Client: What chemical problem does this site pose for a binder? The target is a bile salt-activated lipase-like protein from Schistocerca, and I have a 64-residue minibinder.

Target: MLTEKGVADMKENFTALIGSQLPLPTEEQRTRAAEQLEQFYFGDEGYSTDDMQAVVDLLSDLYFIQPADSFARDVANSSNIPVHFYYFSYNGTGSIEYGMMHAGETSYLFPKRILGPDTDPNSNDGKVASQLTTLWTNFPKYGDPAPSGSPVVWEKLTANASNYLDMKLEFVTRHDFLKERMDFWREILSS

Starting binder: LKKKYPVIIVLPLDPFTLSPPIFILINVPADKIDFSGLLIYILILISEDGKDIEISRYDAKDNQ

Predicted complex (target, then binder):
């Protein structure tokens, strides 16, 4: 992907390489969807690493964001199951290392800098850590990370609305998680 | 007292995309959830008292 050979292979074979990973029943549908994806992220000139943000957005949506949004909506649609969706965007730079509790073999799950023992509780990091810890302890106790009376308003995700908690310095409910991109994905995967 | 673990699904940071992790909290047993749409995820199961935590990682070929 990021090597010169990987870039050349992707530019030459975008429809085949991306299409093969799409959850669509026929090759024709996968090909059409991949062509629409190329147009959506890169425009008329097609795949290029000259716009790395478009590459990042495509890969993130393909492997992580779109599957997560679709999965959450499907769970919400299938029954009266409450679904809470959150996105940890604090520090905004992607520079936070994520750490793991005692799993031993799995990748990082928690922001290490923020939850570390040296975190000043009166700093912005400390305030975020306190709120995050509260939500994580509430969930197993109450089945709801923000039960009635919580200072955080966390609206549930539904089959028709990707409501989510945006975890910056203030934890704020937002609506329609990445609406333009997620709407596009839902449209192309439903054809 | 024996309630099934709440389920937390984490989509980890892909080192190539730099996207922050996404967390999905669902308060039903994991065997009631269809994970087939997810390519890579981390499953966190937490007991009601918070004392027991199970963490597993899955990719597409483990979703069968």
């Amino acid at each position: 992907m990021l090597t010169e050979k990987g870039v050349a292979d992707m530019k030459e074979n975008f429809t085949a390489l991306i299409g093969s990973q799409l959850p669509l029943p026929t090759e024709e549908q996968r090909t059409r969807a991949a062509e629409q994806l190329e147009q959506f992220y890169f425009g008329d000139e097609g795949y290029s690493t000259d716009d790395m943000q478009a590459v990042v957005d495509l890969l993130s949506d393909l492997y992580f964001i779109q599957p997560a949004d679709s999965f959450a909506r499907d769970v919400a649609n299938s029954s009266n199951i409450p679904v809470h969706f959150y996105y940890f965007s604090y520090n905004g730079t992607g520079s936070i290392e994520y750490g793991m509790m005692h799993a031993g073999e799995t990748s990082y799950l928690f922001p290490k800098r923020i939850l570390g023992p040296d975190t000043d509780p009166n700093s912005n990091d400390g305030k975020v850590a306190s709120q995050l810890t509260t939500l994580w302890t509430n969930f197993p106790k109450y089945g709801d990370p923000a039960p009635s009376g919580s200072p955080v308003v966390w609206e549930k995700l539904t089959a028709n609305a990707s409501n989510y908690l945006d975890m910056k310095l203030e934890f704020v409910t937002r609506h329609d998680f990445l609406k333009e991109r997620m709407d596009f994905w839902r449209e192309i995967l439903s054809s | 007292l024996k309630k099934k673990y709440p389920v937390i699904i984490v989509l980890p940071l892909d080192p190539f995309t730099l996207s922050p992790p996404i967390f999905i909290l669902i308060n039903v047993p994991a065997d009631k959830i269809d994970f087939s749409g997810l390519l890579i995820y981390i499953l966190i199961l937490i007991s009601e008292d918070g004392k027991d935590i199970e963490i597993s990682r899955y990719d597409a070929k483990d979703n069968q």

Consultant: The site combines nonpolar helix surfaces with a strand whose backbone offers hydrogen bonds. A binder has to cover the greasy side chains while giving the polar backbone partners in place of water. All the structures and outcomes we discuss are computed predictions, and none is a measurement. Each mutant carries substitutions in the binder and is compared with the parent, the best design so far.

Client: What is your verdict on D34W: a help, a hindrance, or neither?

Consultant: A large hindrance to predicted binding. The binder's loop residue D34 only grazes target F71, and with tryptophan the binder has no reliable placement. Losing so faint a contact hardly explains that, though the loop may need a small or polar residue.

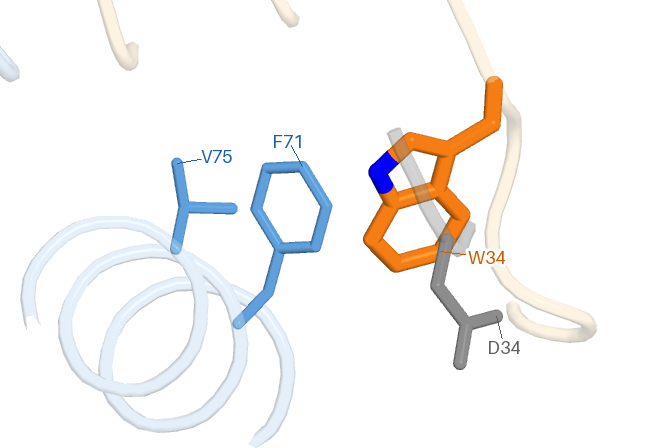
D34W near target F71 and V75, overlaid on the parent's pose, with the old side chain gray, the new one orange and target residues blue. The close-ups each come from a single predicted structure, whose polar contacts are dashed; the description keeps to bonds found in a majority of the models.

Client: How does I55E affect the thermodynamic favourability of binding?

Consultant: It is predicted to fall sharply. I55, in the binder's fourth strand, rests against target M100, while the mutant cannot be placed with confidence. Putting a charge in a nonpolar position may disturb that packing or the binder's own fold.

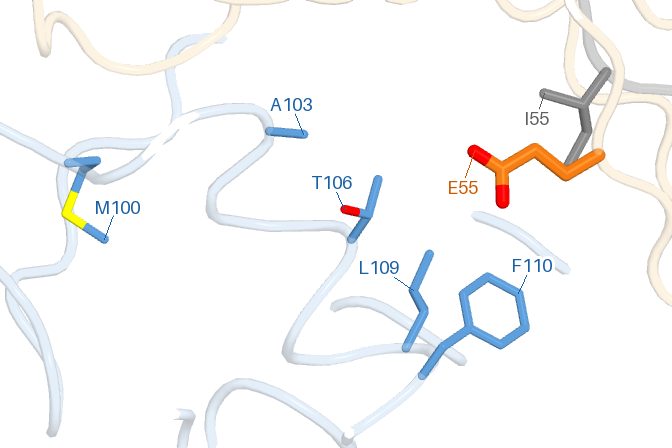
I55E with target M100, A103, T106, L109 and F110.

Client: Would you expect N27D with L38W to loosen the binder's hold?

Consultant: Yes, the modelled hold loosens. Both are loop positions: binder N27 meets target G143, and binder L38 lies against target P67 and F71. The mutant's pose is uncertain. The new charge or the bulky ring could be responsible, but their effects cannot be separated.

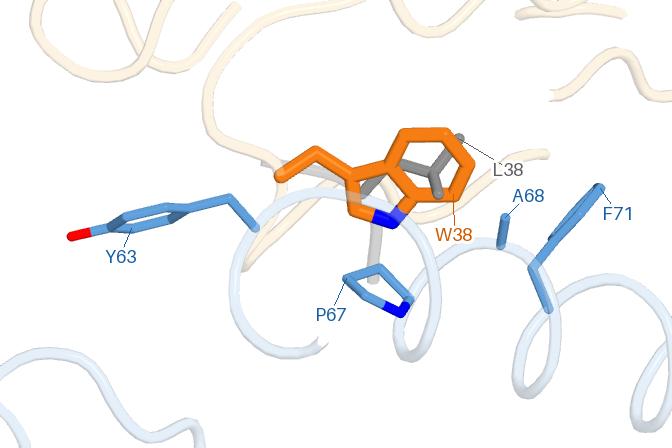
L38W with target Y63, P67, A68 and F71.

Client: Is F23P a help, a hindrance, or neither?

Consultant: A major hindrance, as predicted. F23, in the binder's second strand, touches target Y86 and W136 and makes a backbone hydrogen bond with Y86. No dependable pose emerges with proline. It lacks an amide hydrogen and fits strands poorly, so it probably disrupts the pairing between binder and target.

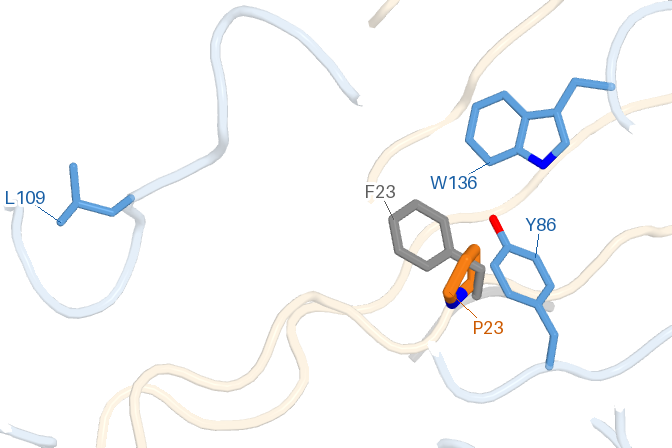
F23P with target Y86, L109 and W136.

Client: What happens to the favourability of binding with I44H and R57L together?

Consultant: The computed favourability goes far down. I44, in the binder's third strand, sits against target L109 and W136, whereas R57, in its fourth, has no lasting target contact. The mutant has no convincing placement. Polar histidine may suit that greasy patch poorly, but this pair isolates neither substitution.

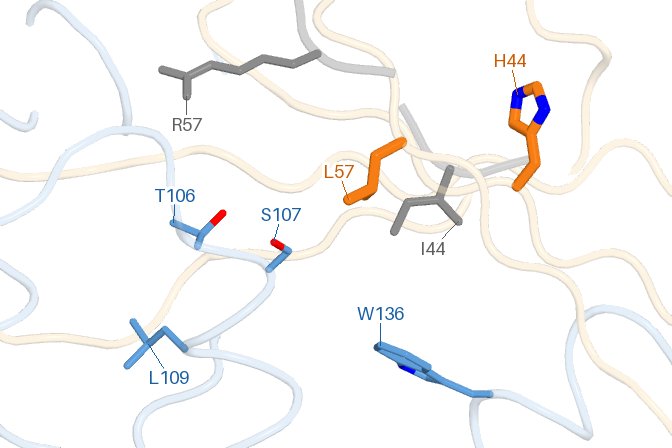
I44H and R57L with target T106, S107, L109 and W136.

Client: Would V7R loosen the hold?

Consultant: No, it is predicted to tighten it greatly, and this mutant becomes the parent. V7, in the binder's first strand, scarcely reaches target F139. Arginine lies against target F139 and G143 and hydrogen-bonds to the backbone of P140. Its long stem and polar tip seem suited to a helix end, where carbonyls lie beside nonpolar surface. Binder I9, V10 and P12 also gain contacts with target F139, F71 and A68, respectively.

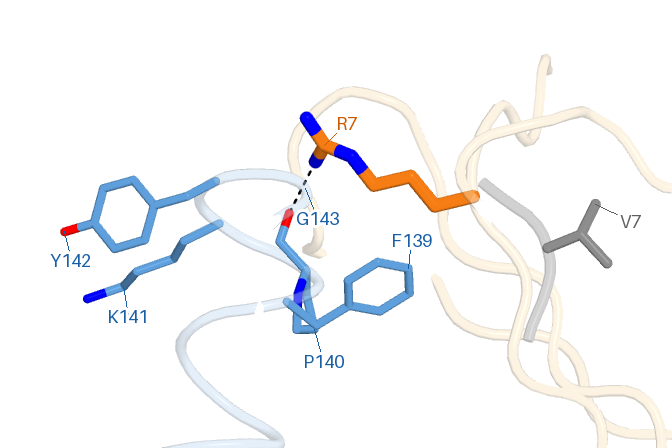
V7R with target F139, P140, K141 and G143, the old binder overlaid on the new pose.

Client: Could you give me your verdict on R57L alone?

Consultant: A hindrance to predicted binding. Neither side chain keeps steady contact with the target, and binder P15 even gains a contact with target F64, so the contacts do not explain the decline. Arginine may serve the binder's own fold or charge balance.

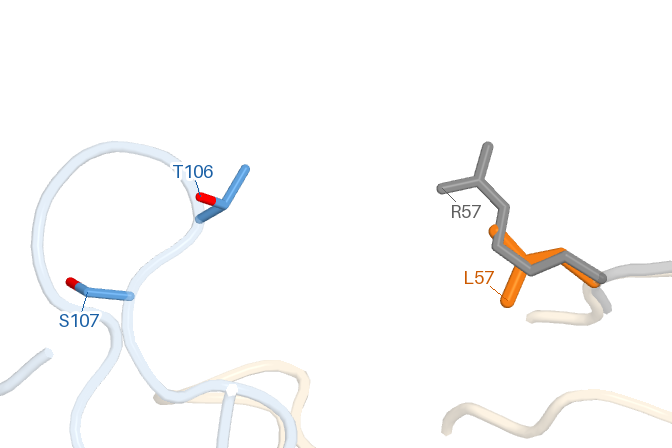
R57L with target T106 and S107.

Client: How is the favourability of binding affected by I55N?

Consultant: It drops steeply in the prediction. In this parent, binder I55 has no persistent target contact, yet asparagine leaves the pose unresolved. Taken with I55E, this suggests that isoleucine supports the binder's structure in a way these polar residues cannot.

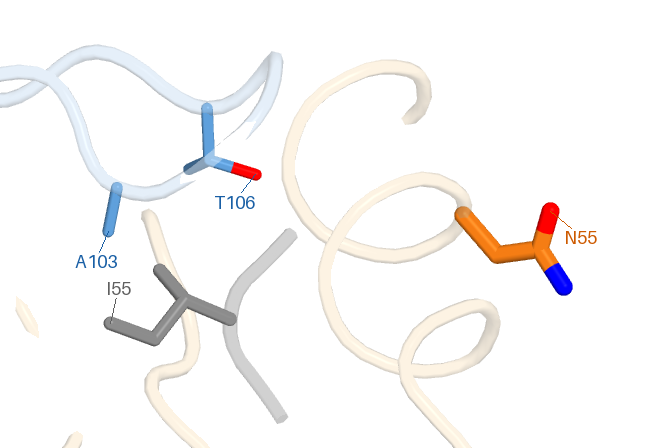
I55N with target A103 and T106, overlaid on the parent's pose.

Client: Would you expect D14V to weaken the grip?

Consultant: Yes, the modelled grip weakens. Aspartate and valine both touch target F64 from this binder loop, but neighbouring P15 and F16 lose their contacts with target Y63. Valine may reshape the loop, so a greasier residue beside an aromatic ring is no automatic gain.

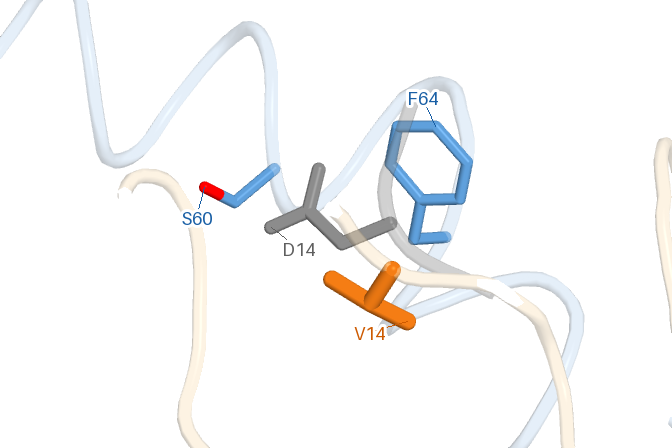
D14V with target S60 and F64.

Client: Does I55H help, hinder, or do neither?

Consultant: It severely hinders predicted binding. The parent's I55 has no regular partner on the target, and the histidine mutant lacks a trustworthy pose. Glutamate, asparagine and histidine differ in shape and charge but are all polar, which points to a need for hydrophobic packing here.

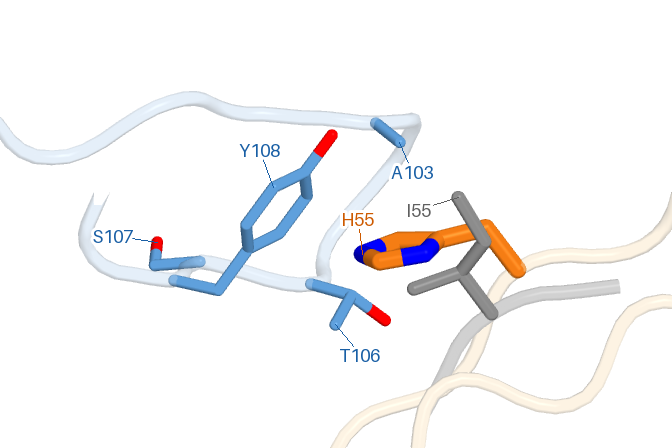
I55H with target A103, T106, S107 and Y108, overlaid on the parent's pose.

Client: How does the favourability of binding respond to V28A with D49E?

Consultant: It is predicted to go up, and both loop substitutions join V7R in the parent. Binder A28 keeps valine's contact with target I81. Binder D49 only brushes target P140, whereas E49 forms a hydrogen bond with it, backbone to backbone, so any effect of the longer side chain is presumably indirect.

Binder R7 adds a bond to the backbone of target F139 and packing against P140, and binder F23 reaches target Y98. Meanwhile, binder N27 loses its contact with target F139 and its bond to G143. Neither substitution can take the credit alone.

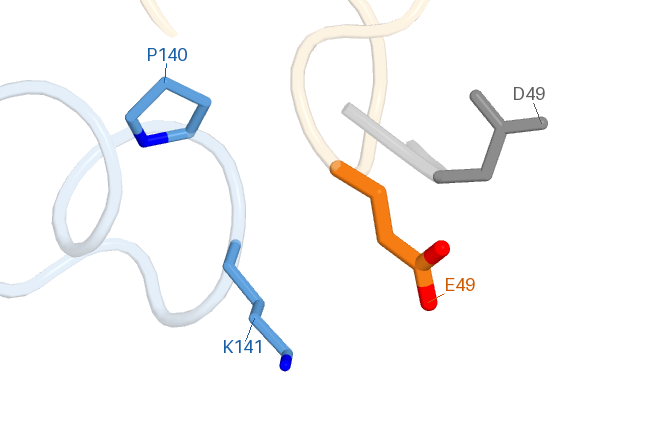
D49E with target P140 and K141.

Client: Would E49L loosen the binder's hold?

Consultant: No, the expected hold is about the same, and the parent keeps E49. Leucine gives up the backbone bond to target P140 and merely skims it. Binder L18, I53 and I55 lose contacts with target V56, S107 and M100, while binder N27 regains its bond to target G143. The bond from position 49 therefore looks dispensable, or at least replaceable.

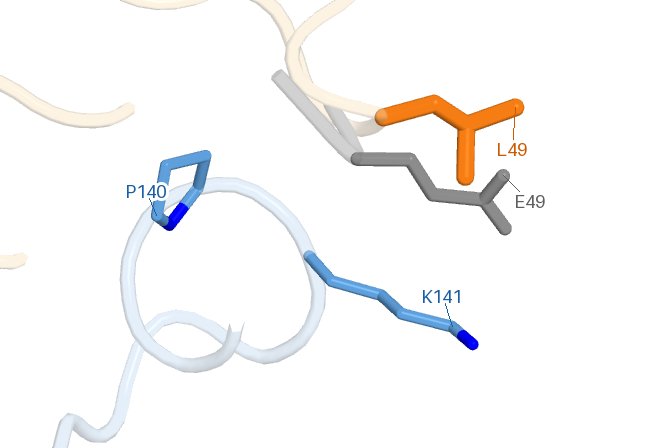
E49L with target P140 and K141.

Client: And F35L: a help, a hindrance, or neither?

Consultant: Neither, really, by prediction, so F35 stays. Either residue in this binder loop rests against target F71. The contact seems to need nonpolar surface without requiring an aromatic ring.

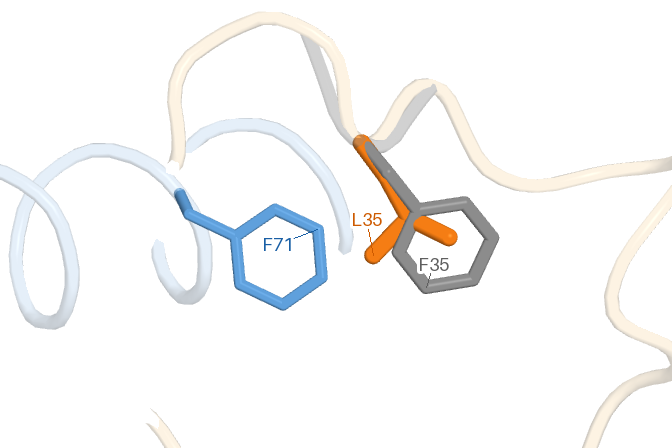
F35L with target F71.

Client: What does F23G do to the favourability of binding?

Consultant: The computed favourability rises, and G23 is carried forward. Glycine gives up the ring's packing against target Y86, Y98 and W136 but keeps the backbone bond to Y86. Binder S19 gains contact with target Y98, and binder P21 with target F64 and Y87. Binder I9 and L18 lose contact with target W136 and V56, and binder S19 loses its bond to target S60.

Removing the ring may let the preceding loop settle differently. Glycine also retains the amide hydrogen that proline lacks, so both mutants fit the idea that the backbone matters most here.

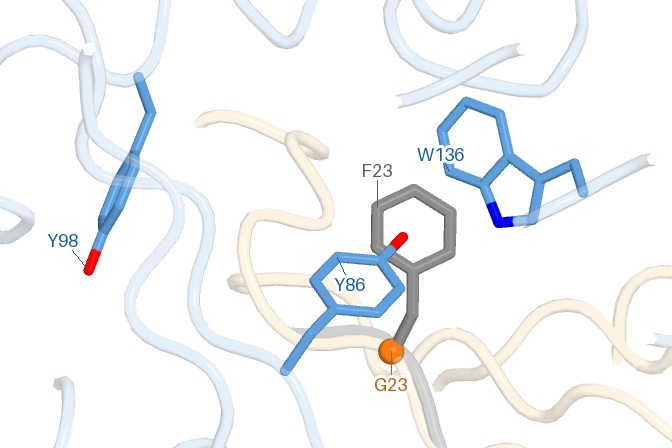
F23G with target Y86, Y98 and W136.

Client: Would you expect T17Q with I22L to loosen the hold?

Consultant: No, the predicted hold is essentially unchanged, and the parent stays. Binder T17, in a loop, has no consistent target contact, and glutamine only grazes target M101 and H102. In the binder's second strand, L22 keeps isoleucine's contacts with target F64, F85, Y87 and F177, trading A68 for I65. Nearby loop contacts come and go, apparently with little net effect.

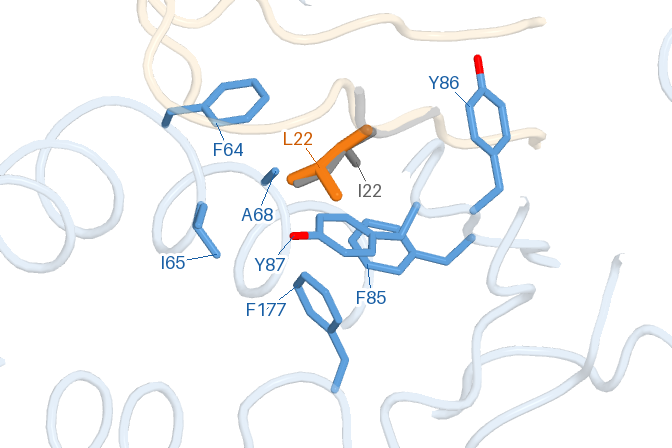
I22L with target F64, I65, A68, F85, Y87 and F177.

Client: What is your verdict on D14L with I26Y?

Consultant: A large hindrance to modelled binding, so neither is kept. In the binder's loop, L14 retains target F64 and adds M101. In its second strand, Y26 retains target F71 and V75 and adds I81 and V83. Binder I9 and L11 also gain target W136, and binder T17 gains target M101.

However, binder R7 and N27 lose hydrogen bonds to the backbones of target F139 and P82, respectively, and binder S19 leaves target Y98. The extra packing may come at the expense of backbone alignment. D14V makes position 14 a suspect, but neither substitution is isolated.

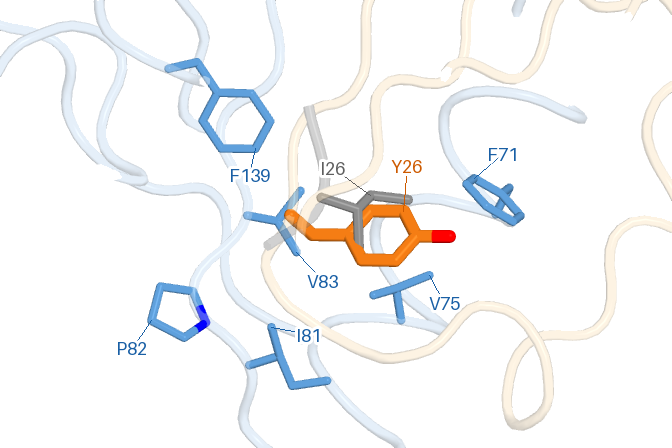
I26Y with target F71, V75, I81, P82 and V83.

Client: Which design comes out best overall?

Consultant: The one carrying V7R, F23G, V28A and D49E. It is predicted to bind far better than the start, with a confidently modelled interface.

Its sequence: LKKKYPRIIVLPLDPFTLSPPIGILINAPADKIDFSGLLIYILILISEEGKDIEISRYDAKDNQ

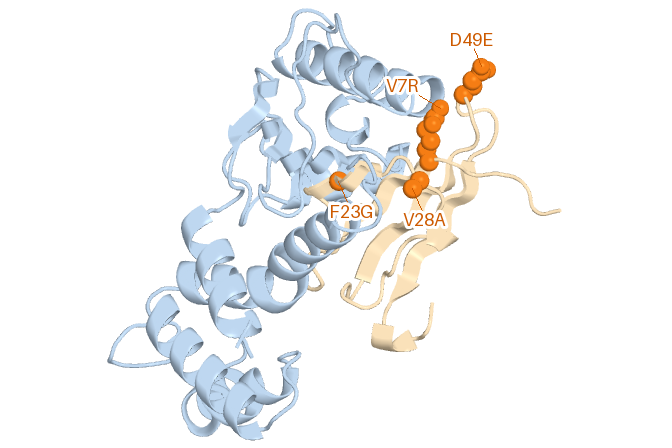
The whole final complex, with the target pale blue, the binder pale orange and side chains that differ from the start as orange spheres.

Client: So what does this target want from a binder?

Consultant: The predictions favour backbone pairing, with binder P21, G23, L25 and N27 bonded to target F88, Y86, H84 and P82. Nonpolar side chains flank that pairing: binder I22 against target F64 and F85, binder I24 and I26 against target F71, and binder L25 against target F139 and W154. Binder I33, F35 and L38 also cover target F71. Leucine appears acceptable at binder positions 35 and 22, the latter seen only alongside T17Q.

They also favour arginine at binder position 7, reaching the target backbone from F139 to K141, and glycine at binder position 23. They disfavour proline at 23, polar replacements for binder I55, and the hydrophobic replacements seen at binder D14, D34 and R57. Above all, they favour packing that leaves the backbone pairing intact.